Fitting a helical minibinder to filamin

A surface made of beta strands and loops poses an awkward chemical problem for a helical binder. Much of the backbone is already hydrogen bonded to itself, and the exposed side chains mix greasy patches with polar groups that are costly to strip of water. The site considered here, on a filamin sequence from Pancrustacea, is such a surface. All structures and binding outcomes below were computed, and none was measured in a laboratory.

The target sequence: MKVYDVTAIKVKNVNNGTVGKPVVFLVETSQAGPGNLEVTVNGGRVPTSAQAQGQHTYAISFTPREAQNHTVELRFNGQDVPGSPFTCKHPFEC

The starting 84-residue minibinder: SDVQAAQIFDFIMELAAKEAEEELPGEKGEVEEVKGEVRAELRNEFIRMYNALPDDNAALLKMIFNMVQKVKKRIKKKVKKRLH

Backbone model:
Amino acid sequence: MKVYDVTAIKVKNVNNGTVGKPVVFLVETSQAGPGNLEVTVNGGRVPTSAQAQGQHTYAISFTPREAQNHTVELRFNGQDVPGSPFTCKHPFEC
Amino acid sequence: SDVQAAQIFDFIMELAAKEAEEELPGEKGEVEEVKGEVRAELRNEFIRMYNALPDDNAALLKMIFNMVQKVKKRIKKKVKKRLH
């Protein structure tokens, strides 16, 4: 049985984005225990990319194509991460 | 833009410094001392690479990963030099 704590997951915005430019943010899982991280933007309609930076840090990027707010859902082991869904408001800051 | 590139580079520096501290326990003070030197050495290189990068999120994240590793290695090398 694996023990995990989704409340220990931390999210940090790396840059403010604009339409046509990438938004990057980090997810740190070091205090959450073992698990899988899932990220979707606008219900999966906006493509996202993810890159492990270390064993416990993931960089996430998407590029907004419209000035509308973008909704970012983070789940860890199928459970919503605290503060998820996040709203990335124009100019894009998560 | 140069503003976005600078924001990302600041995170690269902080991430790489934190990883260097974890890999060199007890040397946090030395890591902080060399961090400014490494920032000055690599900042403009990153900004140029970012501004030349095509619109490709995966390529951006790979470039960030590679720069984190490069910064970390340089910090560790400078710290080890100062200890000898």

In the starting model, the binder's helix 1 presented Gln4, Gln7, Ile8 and Phe11, mostly to the target stretch from Lys12 to Lys21. Helix 3 laid Asn57, Leu60, Leu61, Ile64 and Phe65 across the strands and adjoining loops, while the binder's loop residue Asp55 formed a salt bridge with target Arg65. A script chose the replacements, and each round was built on and compared with the current lead, initially this design.

Round 1 tried I8R/V68I, which underperformed in silico by a wide margin. Binder Ile8 had rested against target Val14 and Asn15, while Val68 on helix 3 had no consistent partner. The variant could not be placed reliably. A charged arginine may have suited the site poorly, but either replacement could have been responsible.

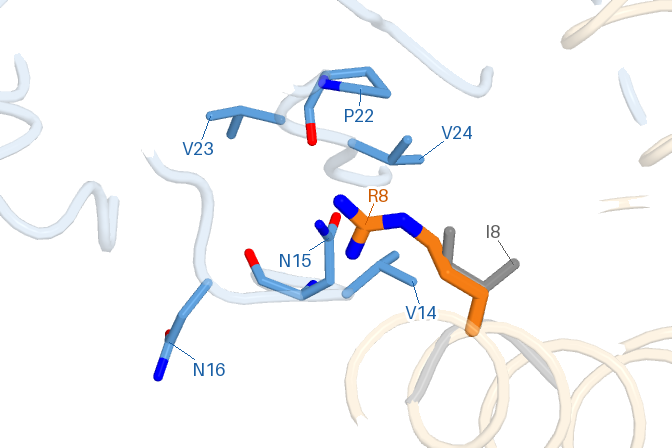
I8R, overlaid on the earlier design's pose near Val14 and Asn15, with the old side chain gray, the new one orange and target residues blue. In every panel, a dashed line is a polar contact in that particular model; the text follows the consensus of the predictions, so the two can differ.

Round 2 made the helix 3 replacement I64F, and the predicted effect was negative. The ring kept isoleucine's contact with target Val24 and added Leu26. New hydrogen bonds appeared elsewhere, but binder Asp55 lost its salt bridge and Leu61 lost touch with target Ile60. Accommodating the ring may have cost more than it returned.

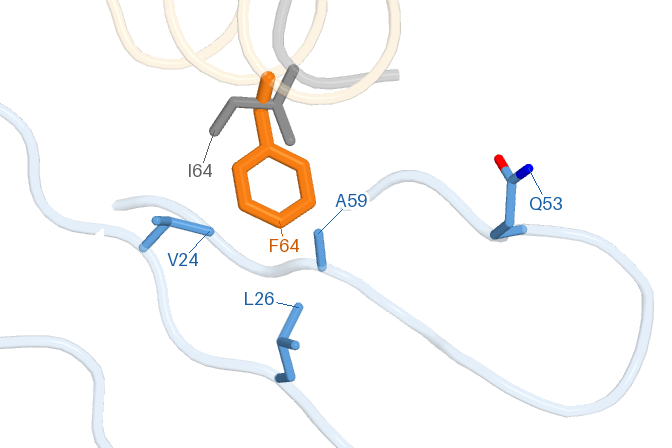
I64F with target Val24, Leu26, Gln53 and Ala59.

In round 3, L61M/I64Q fell far below the current lead in silico. Binder Leu61 had nestled between the target's Ser49 to Gln51 and Ala59 to Ser61 segments, with Ile64 covering Val24. No dependable binding mode emerged. Trading branched hydrocarbons for a flexible methionine and a polar glutamine plausibly loosened this patch, though their shares could not be separated.

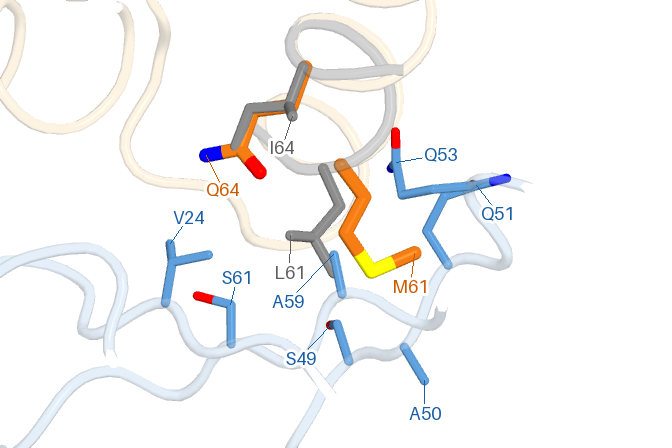
L61M/I64Q, overlaid on the earlier pose near target Val24, Gln51 and Ala59.

For F11L/F65I, in round 4, the predicted effect was strongly negative. Binder Leu11 retained phenylalanine's partners, target Lys12, Val14 and Leu26, while Ile65 kept Gln53 and exchanged Gln51 for Ala59. Helix 1 gained contacts with target Glu28 and Thr57, but binder Gln7 and Ile8 let go of the Asn15 loop. Removing both rings seemed to have shifted the helix.

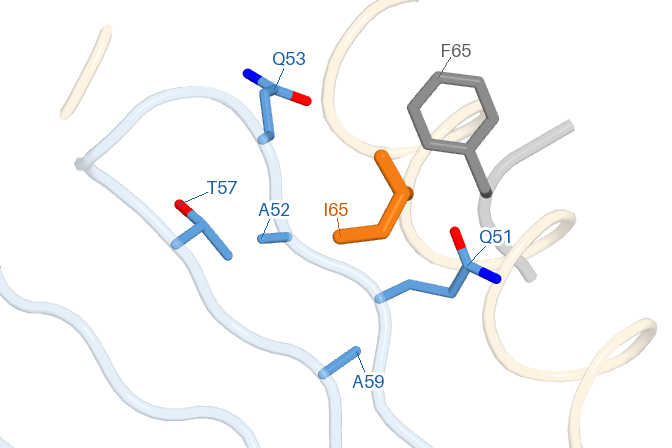
F65I with target Gln51, Gln53 and Ala59.

Round 5 brought Q4E/F65Y, which outperformed the starting design in silico and became the current lead. Binder Glu4 stayed against target Lys21 but gave up glutamine's hydrogen bond to the Asn16 backbone. Tyr65 kept target Gln53 and released Gln51. These losses did not explain the gain. A negative charge near lysine, or a more polar ring beside glutamine, might have helped, but neither was tested alone.

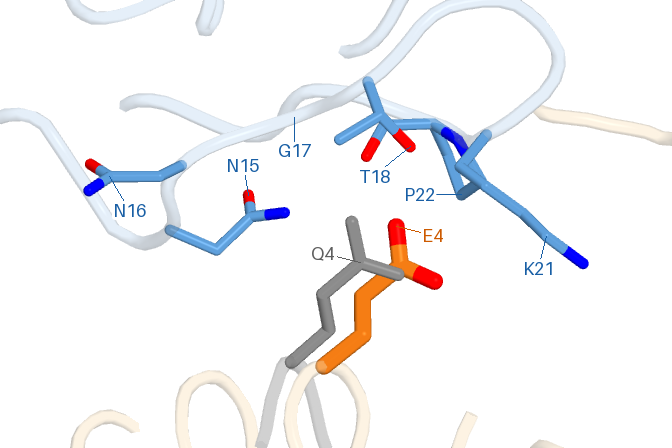
Q4E with target Asn16, Thr18 and Lys21.

L61A followed in round 6, with a large negative predicted effect. Without the leucine spanning the target strands around Ala50 and Ile60, the binder had no convincing placement. Alanine's methyl group was presumably too short to fill that space.

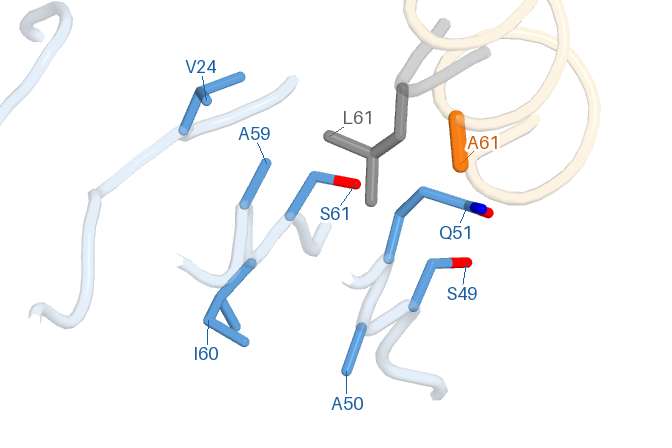
L61A with target Ser49, Ala50, Gln51, Ala59, Ile60 and Ser61.

Round 7 tested V68L, and it underperformed badly in silico. Valine and leucine alike only grazed target Gln53, so the contacts offered no explanation.

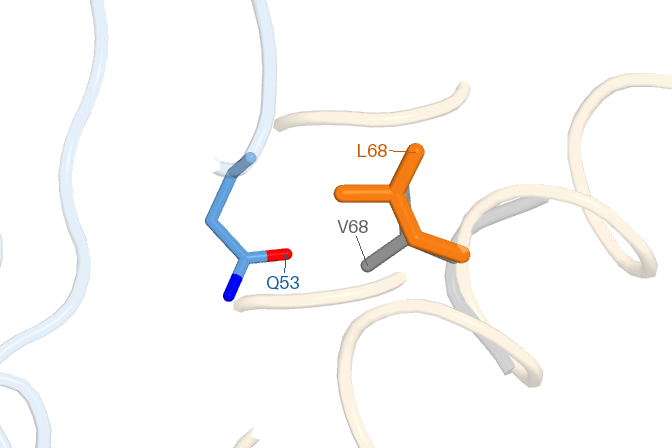
V68L beside target Gln53.

The predicted effect of I8A in round 8 was sharply negative. Isoleucine had leaned on target Asn15, whereas alanine merely brushed Val14. Binder Gln7 also lost its hold on Asn15 and Asn16, and Glu4 left Lys21, despite new contacts further along the binder. The bulk of Ile8 probably helped seat this end of helix 1.

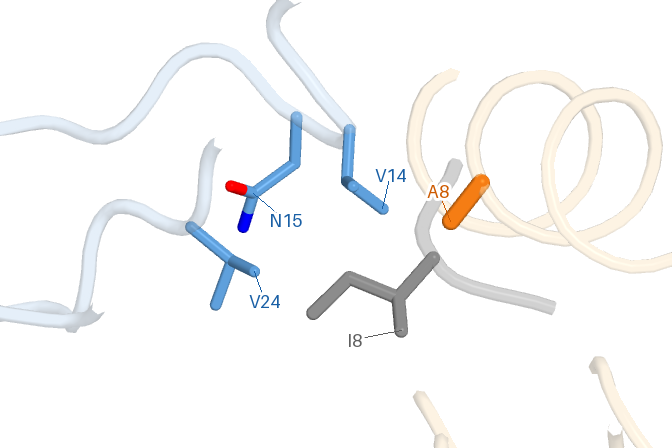
I8A with target Val14, Asn15 and Val24.

Round 9 combined D55Y/Y65P and underperformed heavily in silico. The replacements removed the binder's acidic partner for target Arg65 and the ring that lay against Gln53, and the resulting complex was uncertain. Proline also lacks the backbone NH that a helix needs, so either lost attraction or a distorted helix 3 could have been at work.

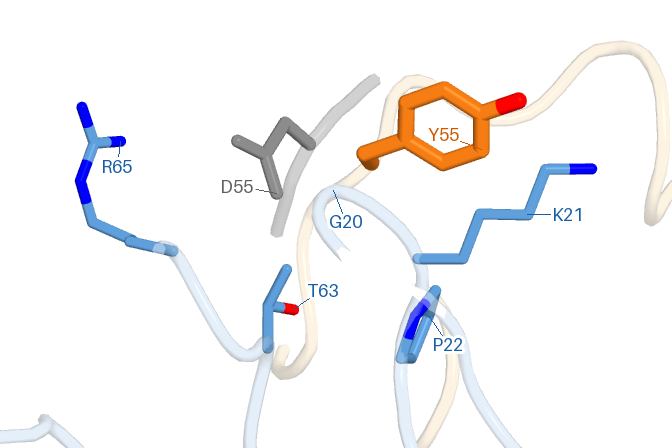
D55Y with target Lys21, Thr63 and Arg65.

With Q7K/A58L in round 10, the predicted effect was again strongly negative. Binder Gln7 had touched target Asn15 and hydrogen bonded to the Asn16 backbone; lysine only skimmed Val14, and Ile8 lost Asn15 too. On helix 3, Leu58 extended alanine's faint contact with target Ser49 to Ala50 and Gln51 without settling against them. The weakened loop contacts were a plausible cause, though not an isolated one.

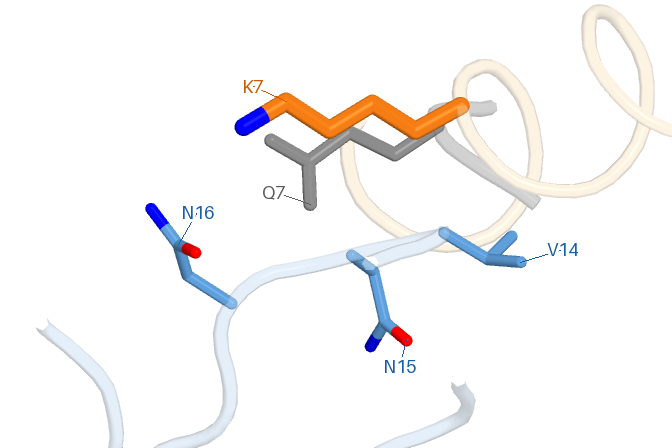
Q7K with target Val14, Asn15 and Asn16.

Round 11 tried L61F, which greatly underperformed the current lead in silico. Leucine's broad contact with the target strands gave way to an unresolved binding mode. Taken with the alanine result, this suggested a space that selected for size and shape as well as hydrophobicity.

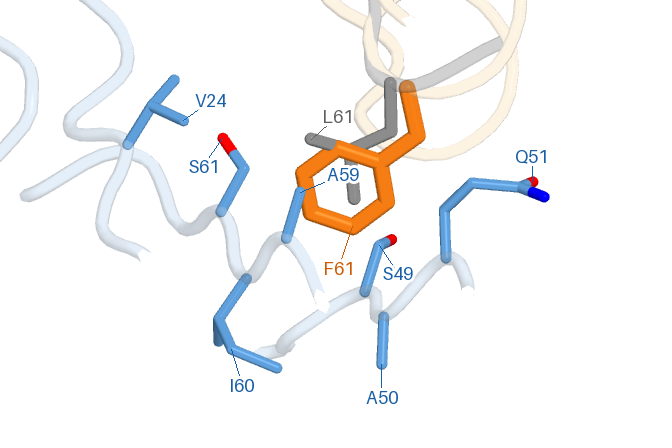
L61F, overlaid on the earlier pose near target Ser49, Gln51, Ala59 and Ser61.

In round 12, I8Y/Y65N had a large negative predicted effect. Binder Ile8 had met target Asn15 and Tyr65 had met Gln53, but the variant could not be positioned with confidence. Crowding at position 8 or the missing ring at 65 might have accounted for it.

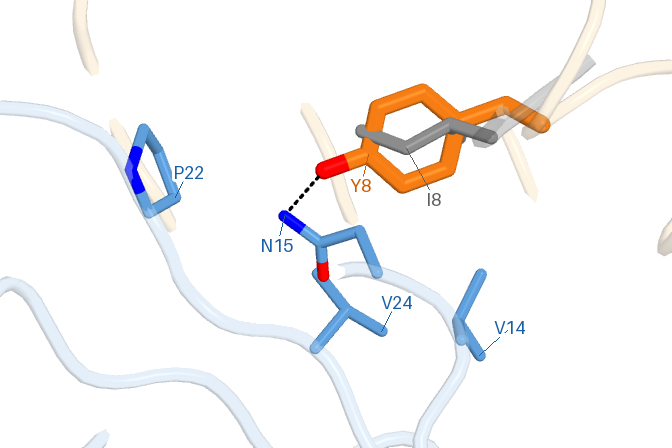
I8Y with target Val14, Asn15, Pro22 and Val24.

N57H, in round 13, underperformed in silico. Binder Asn57, on helix 3, had touched target Phe62 and hydrogen bonded to Ser61 and Thr63. Histidine reached further, to Pro22, Pro47, Thr48 and Ser49, and moved the Ser61 hydrogen bond to Ser49. Meanwhile binder Asp55 switched from target Arg65 to Lys21, which Glu4 no longer touched. The compact amide apparently supported a better arrangement.

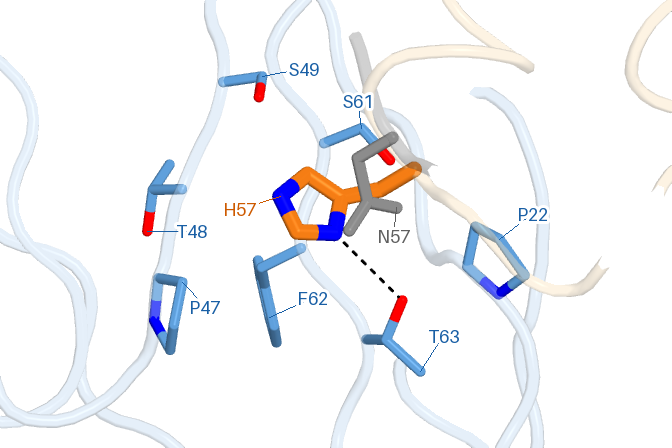
N57H with target Pro47, Ser49, Ser61, Phe62 and Thr63.

Round 14 returned to I64F, now alongside Q4E/F65Y, and the predicted effect was positive, making this the current lead. Where isoleucine had touched target Val24, the ring met Val14, Leu26 and Gln53, and binder Leu60 took over Val24. Unlike in round 2, the Asp55 salt bridge survived. The earlier replacements seemed to let the ring cover this largely hydrophobic patch without disturbing the rest.

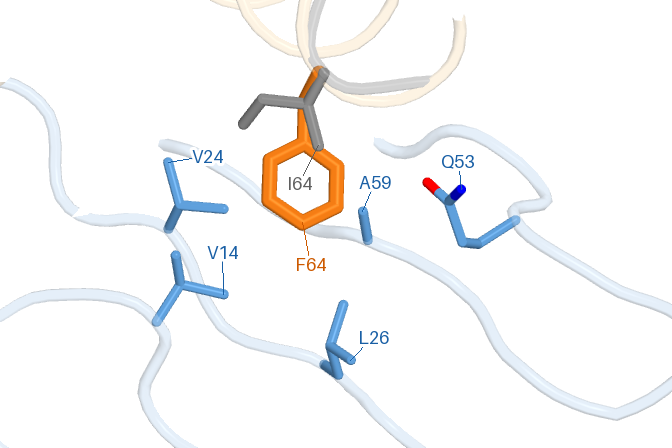
I64F with target Val14, Val24, Leu26 and Gln53.

Round 15 tested V68I alone, and it underperformed severely in silico. Valine had been at the very edge of contact with target Gln53, yet adding one carbon left no trustworthy pose. As with leucine, extra bulk may have disturbed the binder's own packing, but the contacts did not show a cause.

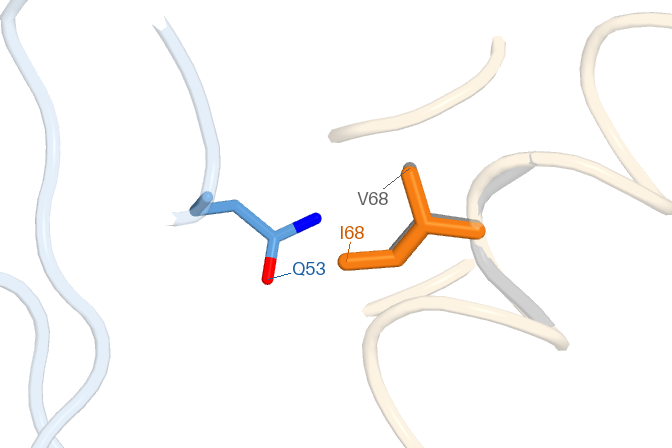
V68I, overlaid on the earlier pose beside target Gln53.

When round 16 revisited N57H, the predicted effect was strongly negative. Histidine again spread toward target Pro47 and Ser49, this time losing the Thr63 hydrogen bond and bonding to Ser61 through its backbone. Binder Asp55 again abandoned Arg65 for Lys21, and Gln7 lost its bond to target Asn16. In both backgrounds, a wider reach seemed to come at the expense of the existing polar network.

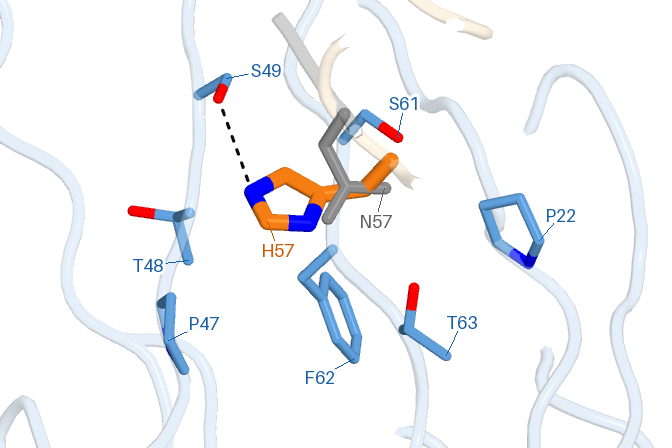
N57H with target Thr48, Ser49, Ser61 and Thr63.

Round 17 paired L15I/V68I and underperformed by a large margin in silico. Binder Leu15, on helix 1, had only glanced off target Leu26, as Val68 had off Gln53. The variant found no reliable placement. Since V68I had done the same alone, little could be learned about L15I.

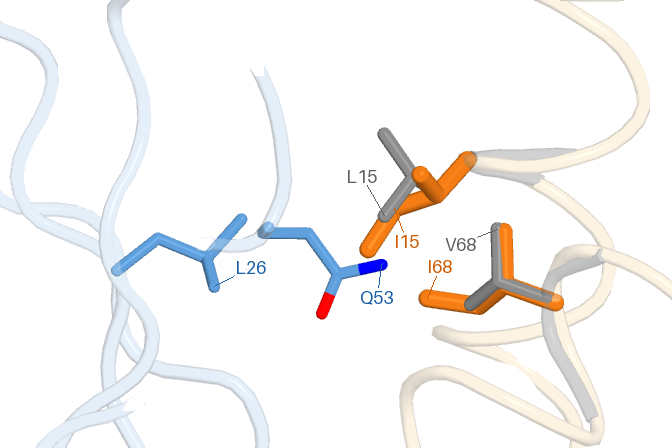
L15I/V68I, overlaid on the earlier pose near target Leu26 and Gln53.

The best design overall came from round 14. It carried Q4E/I64F/F65Y, had a confidently modelled interface and far outperformed the starting design in silico.

Its sequence: SDVEAAQIFDFIMELAAKEAEEELPGEKGEVEEVKGEVRAELRNEFIRMYNALPDDNAALLKMFYNMVQKVKKRIKKKVKKRLH

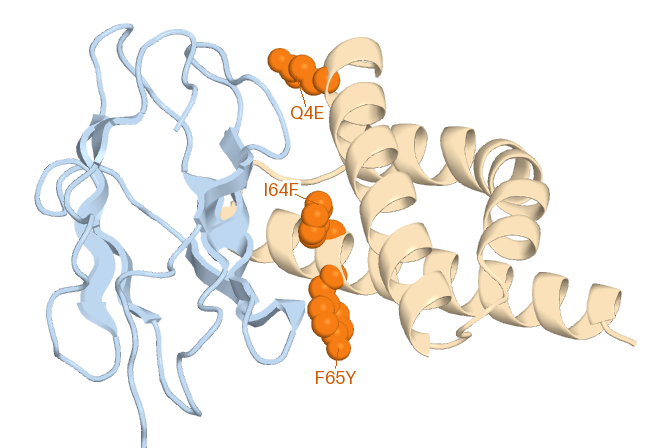
The final complex, with the target pale blue, the binder pale orange and the side chains that differ from the start as orange spheres.

For this target, the predictions favor a closely fitted hydrophobic center with polar contacts around it. On the binder, that means leucine at 61 across the strands, Leu60 over target Pro22 and Val24, and phenylalanine at 64 against Val14 and Leu26, the last favored only in the company of Glu4 and Tyr65. They also favor isoleucine at 8 by the target's Asn15 loop and asparagine at 57 bonding to target Ser61 and Thr63. The case for rings at binder positions 11 and 65, Gln7 bonding to target Asn16, and Asp55 pairing with target Arg65 is less direct, since these were changed only in pairs.

The predictions argue against shrinking or enlarging binder Leu61, trimming Ile8, putting histidine at 57, or enlarging Val68, marginal as it looks. They favor additions that leave the loop contacts and the Arg65 salt bridge in place over those that gain new contacts by displacing them.